Heavy- and Light-Chain Edits at the Interface of a RelE/ParE-Family Protein

The target is a plasmid stabilization system protein of the RelE/ParE family from Capnocytophaga.

Target sequence: MEIIWSKGAIRSLNATLKYWIKHNKSDAYSKKLYKMVSDELSNLSEKIESKVLVPFFEPDKILIDKKYSIFYKVNWENNELLIVRFWDNRRNPANLKLKIKEL

Starting antibody, heavy and light variable domains: VH: QVQLVQSGGGVVQPRRSLRLSCAASGFDSIIGTEHWVRQAPGKGLEWVAVIEVILGNTYYADSVKGRFTVSRDNSKNTLYLQMNSLRAEDTSVYYCARAELNVIEEYVSFIGMDTWGQGTLVTVSS VL: QPVLTQPPSASGSPGQRVTISCSGSSSNIGSRRINWYQQLPGTAPKLLIYSNSYRASGVPDRFSGSKSGTSASLAISGLQSEDEAVYYCAAREGPGSLIWVFGGGTKLTVL

The predicted pose of the binder on its target:
Amino acid sequence: MEIIWSKGAIRSLNATLKYWIKHNKSDAYSKKLYKMVSDELSNLSEKIESKVLVPFFEPDKILIDKKYSIFYKVNWENNELLIVRFWDNRRNPANLKLKIKEL
Amino acid sequence: QVQLVQSGGGVVQPRRSLRLSCAASGFDSIIGTEHWVRQAPGKGLEWVAVIEVILGNTYYADSVKGRFTVSRDNSKNTLYLQMNSLRAEDTSVYYCARAELNVIEEYVSFIGMDTWGQGTLVTVSS
Amino acid sequence: QPVLTQPPSASGSPGQRVTISCSGSSSNIGSRRINWYQQLPGTAPKLLIYSNSYRASGVPDRFSGSKSGTSASLAISGLQSEDEAVYYCAAREGPGSLIWVFGGGTKLTVL
């Protein structure tokens, strides 16, 4: 499946990667985090496409490095995995807004 | 405000080497890909190579694999194409391009190469 | 070796509608979104249409794109002399790939 990010999700991921580069004065963790995100989304895409995983909630979620949640939805018409939100689990959950626009 | 400024190029003999440079400015995102695309005189566009900005993973067209190397200096926001073992068929205008993630009504995808450099002519002639 | 097949030329008169086709396979157009690029003489290519049907910034709404199966189409209505250019379709090739493939290009002449 093709992976499509919402505006809010990609902005949150970019901000997180830039934060860790500045905080650590190194890109080592940001590279690791981005690779974990990429690998987990590829694995999720395969499981959904092969029907090993059938999403129960809409949106549903996966965890990354125990610190981040990725909320996703499937666009079956275009065979796309829609990434609705990239969320730091330490943030106030009342600020979590899951708005989805179909492509 | 975003731009790609190319440098390098020129006339070189076969089997020689040349390095092209492409300086990026005005981009806020560190997520995306940077590409080399070439166009032989009077011909169409041919995709050559890609590098992932943050991970540094690279992929090449079969026509250049083993001879060309794409790299990026992230501290200078500069993309490079090292061209070795040059052949006459490598004669082309070389473009660098960036596929930045842009918003489509709430969603962002790889929208393709939305920013292009001005092009650099490489002529391989004996 | 263009993986995507386009007619080498197209023509139309000012005010008419022209359609440019692009044929691919299940590994590119069939499973991926398609883009269109415009190249004016002596200039770098410019993104025209992305994600099958979305216009890039500053592109007039007389340009439209569509996709069906393994084929795509660029339509230009209200044709103008400034539309004289080479038009390329492009798509990603294969699952999870960062590789792009281009069509051979269509030279549009405005008569």
């Amino acid at each position: 499946m093709e992976i499509i990010w919402s505006k809010g999700a990609i902005r949150s991921l970019n901000a997180t990667l830039k934060y860790w580069i500045k905080h650590n004065k190194s890109d080592a963790y940001s590279k690791k985090l981005y690779k974990m995100v990429s690998d987990e989304l590829s694995n999720l895409s395969e499981k959904i496409e092969s029907k090993v995983l059938v999403p129960f909630f809409e949106p549903d979620k996966i965890l990354i490095d125990k610190k981040y949640s990725i909320f996703y939805k499937v666009n079956w018409e275009n065979n796309e995995l829609l990434i609705v939100r990239f969320w730091d689990n330490r943030r106030n959950p009342a600020n979590l807004k899951l708005k989805i626009k179909e492509l | 405000q975003v731009q790609l400024v190319q440098s390098g190029g020129g006339v070189v003999q076969p089997r020689r080497s040349l390095r092209l440079s492409c300086a990026a400015s005005g981009f806020d995102s560190i997520i995306g890909t940077e590409h080399w695309v070439r166009q032989a005189p009077g011909k169409g566009l041919e995709w050559v190579a890609v590098i992932e900005v943050i991970l540094g993973n690279t992929y090449y067209a079969d026509s250049v694999k083993g001879r060309f190397t794409v790299s990026r200096d992230n501290s200078k926001n500069t993309l490079y194409l090292q061209m070795n073992s040059l052949r006459a068929e490598d004669t082309s205008v070389y473009y660098c391009a960036r596929a930045e993630l842009n918003v489509i009504e709430e969603y962002v995808s790889f929208i393709g190469m939305d920013t292009w450099g001005q092009g650099t002519l490489v002529t391989v002639s004996s | 070796q263009p993986v995507l097949t386009q007619p080498p030329s197209a023509s139309g008169s000012p005010g008419q509608r022209v359609t440019i086709s692009c044929s691919g396979s299940s590994s590119n157009i069939g499973s991926r979104r398609i883009n269109w690029y415009q190249q004016l003489p002596g200039t770098a290519p410019k993104l025209l249409i992305y994600s099958n049907s979305y216009r890039a910034s500053g592109v007039p709404d007389r340009f439209s794109g569509s996709k069906s199966g393994t084929s795509a189409s660029l339509a230009i209505s209200g044709l103008q002399s400034e539309d004289e250019a080479v038009y390329y379709c492009a798509a990603r090739e294969g699952p999870g790939s960062l590789i792009w493939v281009f069509g051979g290009g269509t030279k549009l002449t405005v008569l």

Structures and binding effects alike were computed with a model, not measured in the laboratory. Residues are numbered sequentially along each chain.

1. The first mutant was built on the starting antibody, which served as the first working design, and combined the heavy-chain edits I31F, L101K and V103F. Predicted binding was greatly reduced, and the working design was kept. In CDR-H1, heavy I31 had packed against the target's I10, L13, N14, L17 and Y34. In CDR-H3, heavy L101 had packed against I10, while heavy V103 had made no steady contact. The model gave no reliable placement for the new side chains, so their contacts are unknown. A charged lysine probably suited the nonpolar I10 poorly, although the three edits were not tested apart.

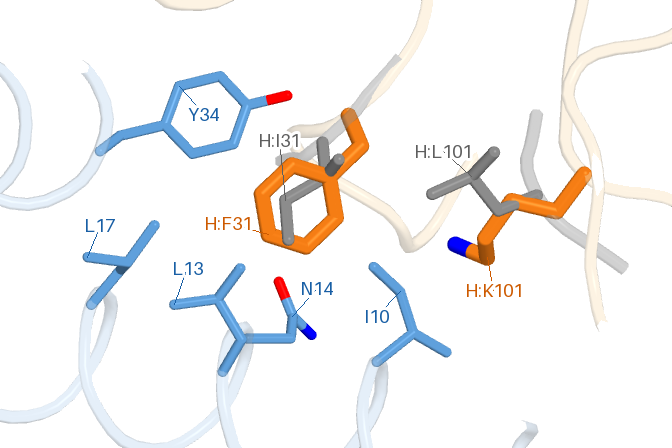
Heavy-chain edits I31F and L101K, with the old side chains in gray, the new ones in orange and the target's I10, L13, N14, L17 and Y34 in blue. Throughout, dashed lines are the polar contacts of just the one model drawn; some don't hold up in repeat predictions, and the text doesn't count them.

2. The second mutant carried heavy I31Y, Y107W and V108Y. It ranked lower than the working design, which was left unchanged. Before the edits, heavy Y107 in CDR-H3 had packed on the target's S6, L82, I100 and L103, its neighbor V108 on K7, and I31 on the helix residues listed above. None of the three replacements was placed with confidence. All three were larger than the residues they replaced, so crowding is a possible cause, but the mutant does not show at which position.

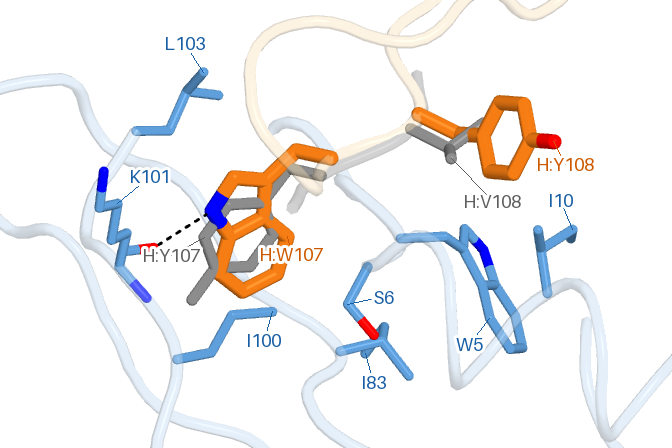
Heavy-chain edits Y107W and V108Y, drawn with target residues including W5, S6, I10 and L103.

3. Heavy L55R, in CDR-H2, was paired with heavy E106N, in CDR-H3. The pair is expected to reduce affinity, and neither edit was carried forward. Heavy L55 had packed on the target's K31, Y34 and K35. Heavy E106 had shared a backbone-to-backbone hydrogen bond with K7 and packed on K101. The new contacts could not be read from the model. Arginine at position 55 would have brought positive charge towards two lysines, and repulsion between them may have contributed to the loss.

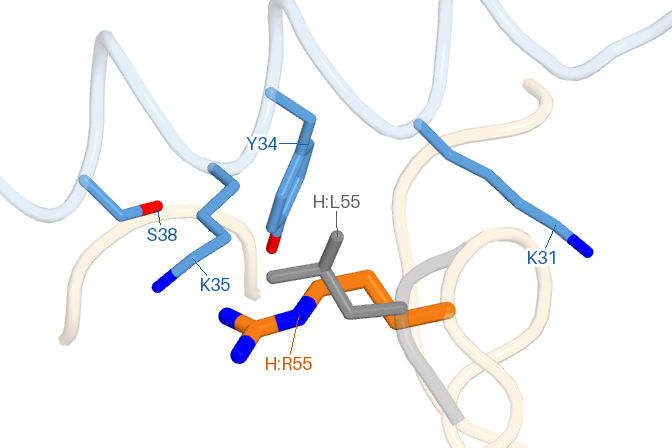
Heavy-chain edit L55R, drawn with the target's K31, Y34, K35 and S38.

4. The next mutant joined heavy I31V and L55P to light R33W, in CDR-L1. Its predicted affinity was much lower, so the working design stood. Light R33 had formed a salt bridge with the target's E80, while heavy I31 and L55 had made the packing contacts already described. No replacement had a dependable position. Tryptophan carries no charge and could not have kept the salt bridge with E80, which is a plausible part of the loss. The shares of the two heavy-chain edits remain unknown.

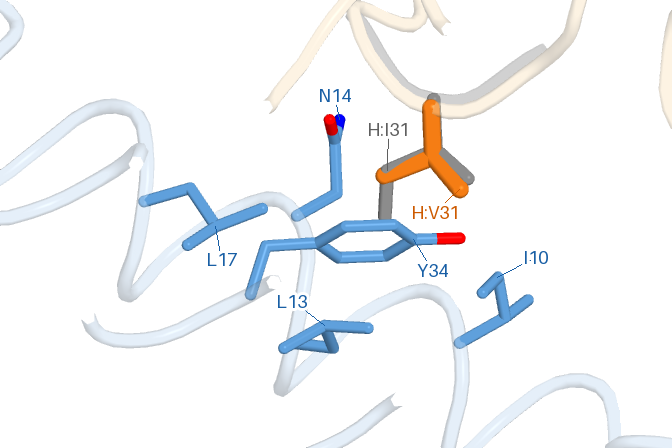
Heavy-chain edit I31V, drawn with the target's I10, L13, N14, L17 and Y34.

5. Three heavy-chain edits, I30T, E52P and L55S, made up the fifth mutant. Predicted binding fell sharply, and none of them was retained. Heavy I30, in CDR-H1, had hydrogen-bonded to the target's N14 through its backbone and packed on L17 and K18. Heavy E52, in CDR-H2, had only grazed Y34, and L55 had packed on K31, Y34 and K35. The altered side chains were not confidently modelled. Threonine is smaller and more polar than isoleucine, which may have weakened the packing on L17, but the effect cannot be assigned to one position.

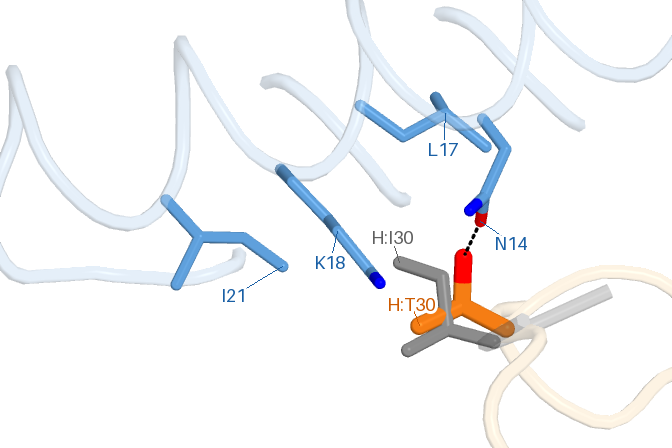
Heavy-chain edit I30T, drawn with the target's N14, L17, K18 and I21.

6. Heavy D28N was combined with light R33K and light R92Y. This mutant ranked lower, and the working design did not change. Heavy D28, in CDR-H1, had made both a backbone hydrogen bond and a salt bridge to the target's K18. On the light chain, R33 had paired with E80, and R92, in CDR-L3, had packed on E2 and formed a salt bridge with it. The new arrangement was uncertain. Two of the edits, D28N and R92Y, removed a charge that had faced an opposite one, and this probably cost some predicted binding. R33K kept its positive charge, so charge loss cannot account for any effect there.

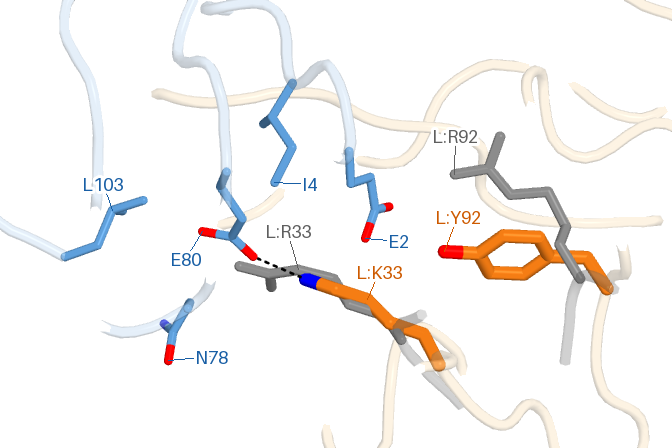
Light-chain edits R33K and R92Y, drawn with the target's E2, I4, N78, E80 and L103.

7. In the seventh mutant, heavy I30A and I31T were joined by light R32H. Predicted binding was reduced, and the previous working design was retained. The two isoleucines had covered a stretch of the target's helices that included L13, N14, L17 and K18, whereas light R32, in CDR-L1, had made only slight contact with E2. The model did not settle the replacements. Alanine and threonine both offer less nonpolar surface than isoleucine, so weaker packing on the helices is a reasonable inference.

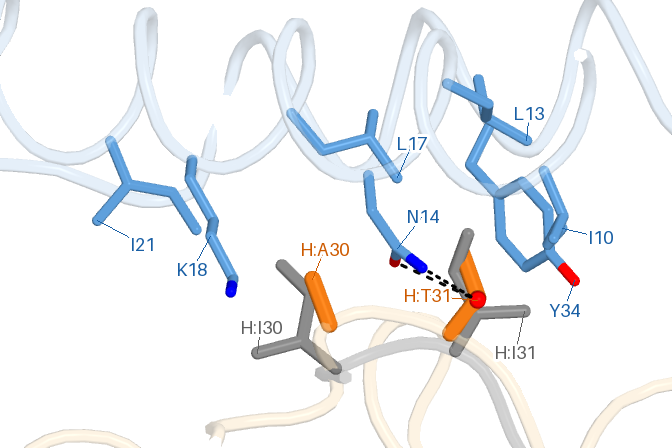
Heavy-chain edits I31T and I30A, drawn with target residues including L13, N14, L17 and K18.

8. Heavy I31P was tested with light R33L and R92Y. The combination is expected to reduce affinity strongly, and the working design was again kept. The edits replaced the packing residue of CDR-H1 and both light-chain arginines that had paired with acidic target residues, R33 with E80 and R92 with E2. Nothing certain can be said of the new contacts. Neither leucine nor tyrosine could have restored those salt bridges, which probably explains part of the drop; the contribution of I31P was not isolated.

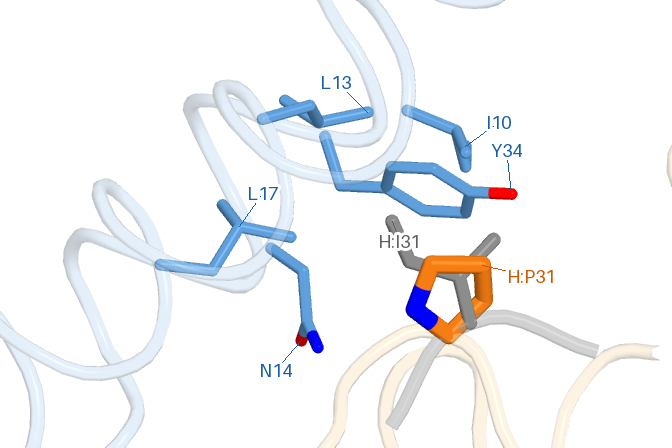
Heavy-chain edit I31P, drawn with the target's I10, L13, N14, L17 and Y34.

9. Heavy D28W, heavy I30V and light R33N formed the ninth mutant. It ranked below the working design, which remained in place. Heavy D28 had paired with the target's K18, heavy I30 had packed on L17 and K18, and light R33 had held E80. The poses of the new residues were too uncertain to interpret. Both D28W and R33N exchanged a charged side chain for an uncharged one, so lost charge pairing is the likeliest reason. Valine at position 30 was a milder change, with no separate result of its own.

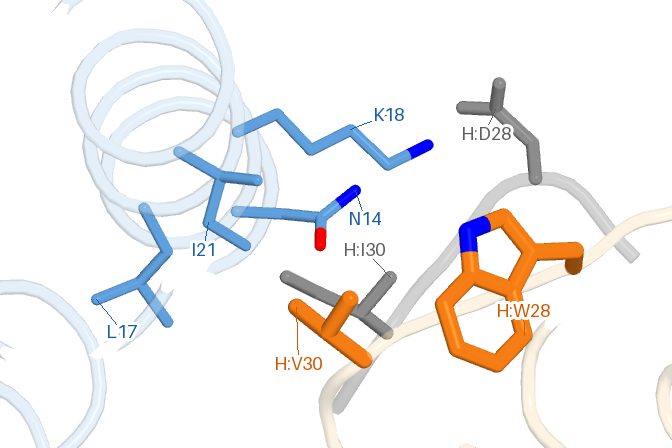
Heavy-chain edits I30V and D28W, drawn with the target's N14, L17, K18 and I21.

10. Heavy L55G was introduced together with light G96N, in CDR-L3. Predicted binding was improved, and both edits passed into the working design. The gain came despite lost packing: heavy L55 had covered the target's K31, Y34 and K35, while G55 only brushed Y34. Light N96, like the glycine before it, had no steady contact. Elsewhere, light R32 gained a salt bridge with E2, and heavy V108 no longer packed on K7. The new pairing of opposite charges may have helped, but the two edits were not separated.

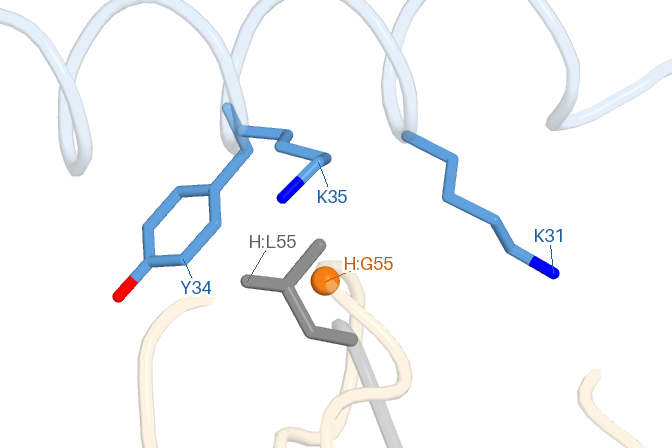
Heavy-chain edit L55G, drawn with the target's K31, Y34 and K35.

11. The following mutant added heavy S29N, L101P and E105P. It ranked higher, and all three edits were carried forward. Heavy S29, in CDR-H1, had hydrogen-bonded to the target's N14, but N29 merely skimmed it. In CDR-H3, P101 likewise kept only a trace of the earlier packing on I10, and position 105 made no steady contact before or after. Heavy V108 regained its packing on K7. These changes do not explain the improvement, since the edited residues themselves lost contact.

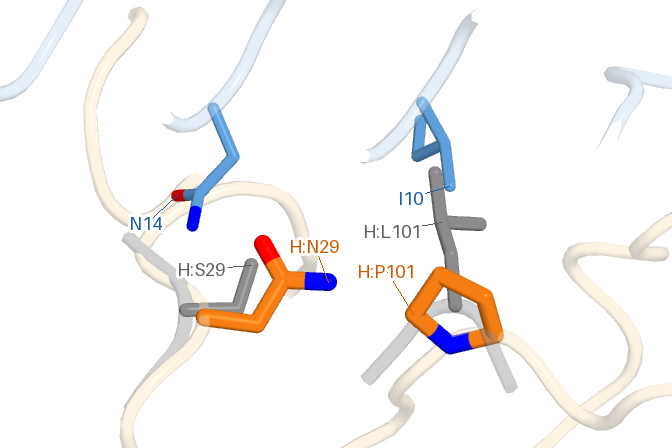
Heavy-chain edits L101P and S29N, drawn with the target's I10 and N14.

12. Heavy G55P, V108F and F110H were tried next. Predicted affinity was lower, and the working design was not altered. P55 packed on the target's K31 and Y34, more than G55 had done. In CDR-H3, however, V108 had shared a backbone-to-backbone hydrogen bond with W5 and packed on K7 and I10; F108 kept only the packing on K7. F110 had packed on W5 and I10, and H110 had no steady contact. Other CDR-H3 residues, N102, V103 and I104, gained contacts with W5 or L82, whereas I54 lost S30 and Y107 lost I4. The lost contacts around W5 and I10 probably outweighed the gains.

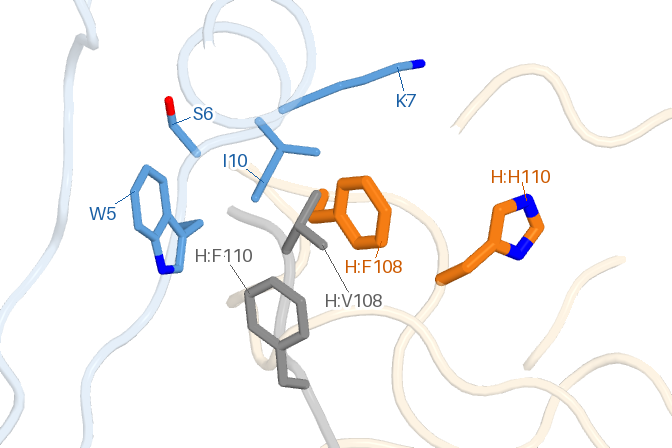
Heavy-chain edits V108F and F110H, drawn with the target's W5, S6, K7 and I10.

13. Another heavy-chain mutant contained E52Q, G55P and F110L. It, too, is expected to reduce affinity, and the working design was unchanged. P55 again packed on the target's K31 and Y34. By contrast, E52 had packed on Y34 while Q52 scarcely reached it, L110 lost the contacts of F110 with W5 and I10, and I54 lost S30. Leucine is nonpolar but not aromatic, so the loss of an aromatic ring beside W5 may have mattered.

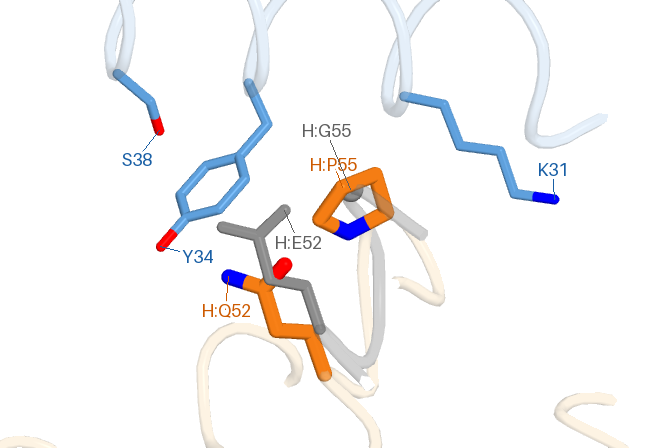
Heavy-chain edits G55P and E52Q, drawn with the target's K31, Y34 and S38.

14. Heavy I104E and V108A were combined with light R32K. Predicted binding was improved, and the three edits joined the working design. A108 kept the backbone-to-backbone hydrogen bond with the target's W5 but lost the packing on K7 and I10. Light K32 touched E2 only lightly, where R32 had formed a salt bridge. In return, heavy E106 gained a backbone-to-backbone hydrogen bond with K7, and light R33 packed on I4. E104 came just within reach of K7, an opposite charge, which may have helped a little.

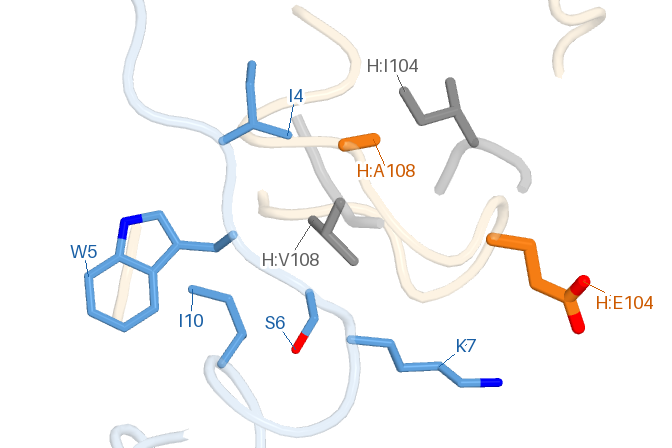
Heavy-chain edits V108A and I104E, drawn with the target's I4, W5, S6, K7 and I10.

15. Heavy I111G, in CDR-H3, was joined by light S31T, in CDR-L1, and light G94R, in CDR-L3. This mutant ranked higher than the working design and replaced it. None of the edited residues made steady contact with the target in the new model, and only S31 had touched it before, lightly, at E2. The visible change lay at light N96, carried from an earlier mutant: its side chain now hydrogen-bonded to the backbone of M1 and I3, and it packed on E2. Light R33 lost its packing on I4, and R92 its salt bridge with E2. The new polar contacts of N96 may account for the gain, though how the edits produced them is unclear.

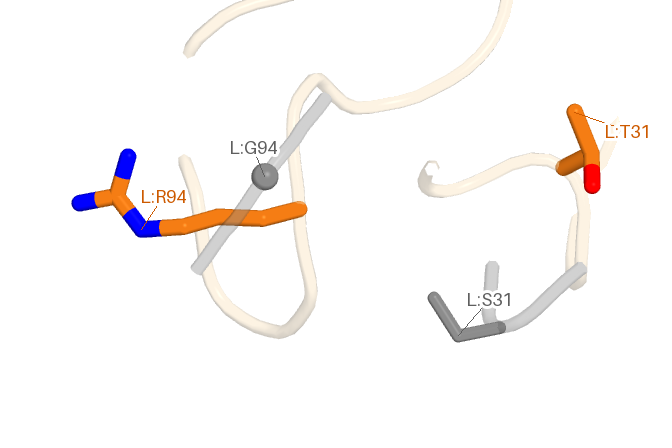
Light-chain edits S31T and G94R, with the old binder laid onto the new pose and no target residue close enough to be drawn.

The last mutant was the best overall, and its predicted binding was far better than that of the starting antibody. It carried heavy S29N, L55G, L101P, I104E, E105P, V108A and I111G, with light S31T, R32K, G94R and G96N.

Final design, heavy and light variable domains: VH: QVQLVQSGGGVVQPRRSLRLSCAASGFDNIIGTEHWVRQAPGKGLEWVAVIEVIGGNTYYADSVKGRFTVSRDNSKNTLYLQMNSLRAEDTSVYYCARAEPNVEPEYASFGGMDTWGQGTLVTVSS VL: QPVLTQPPSASGSPGQRVTISCSGSSSNIGTKRINWYQQLPGTAPKLLIYSNSYRASGVPDRFSGSKSGTSASLAISGLQSEDEAVYYCAARERPNSLIWVFGGGTKLTVL

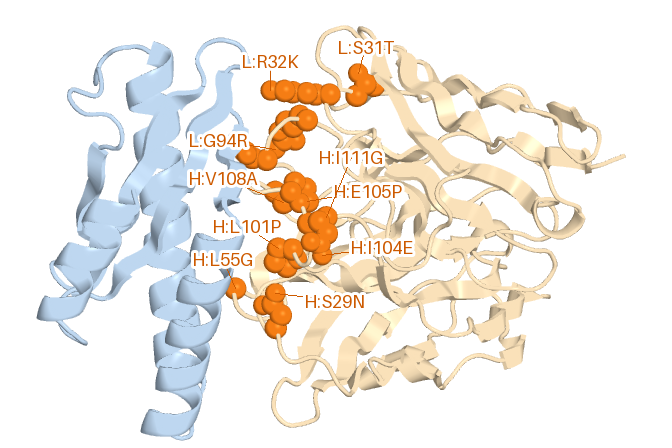
The whole final complex, with the target in pale blue, the binder in pale orange and the side chains that differ from the start as orange spheres.

For this target, the predictions favor a nonpolar CDR-H1 surface against the helix residues L13, N14, L17 and K18. Isoleucine was kept at heavy 30 and 31, and every replacement tried there belonged to a lower-ranking mutant. Heavy D28 was also kept, but its final contact with K18 runs through the backbone, so the need for its charge is uncertain.

In CDR-H2, E52 and I54 meet Y34, and glycine is favored at 55. Arginine, serine and proline there all appeared in weaker mutants, always with other edits. In CDR-H3, Y107 packs on the strands, and a small alanine at 108 is compatible with the backbone hydrogen bond to W5. Large aromatic residues at 108 are best avoided, as is lysine at 101, opposite I10.

On the light chain, arginine at 33 faces the acidic E2 and E80. Lysine, leucine, asparagine and tryptophan there all came in lower-ranking mutants. Asparagine at 96 suits the exposed backbone of M1 and I3. Since edits were always tested in groups, these preferences remain predictions about combinations, not proven effects of single residues.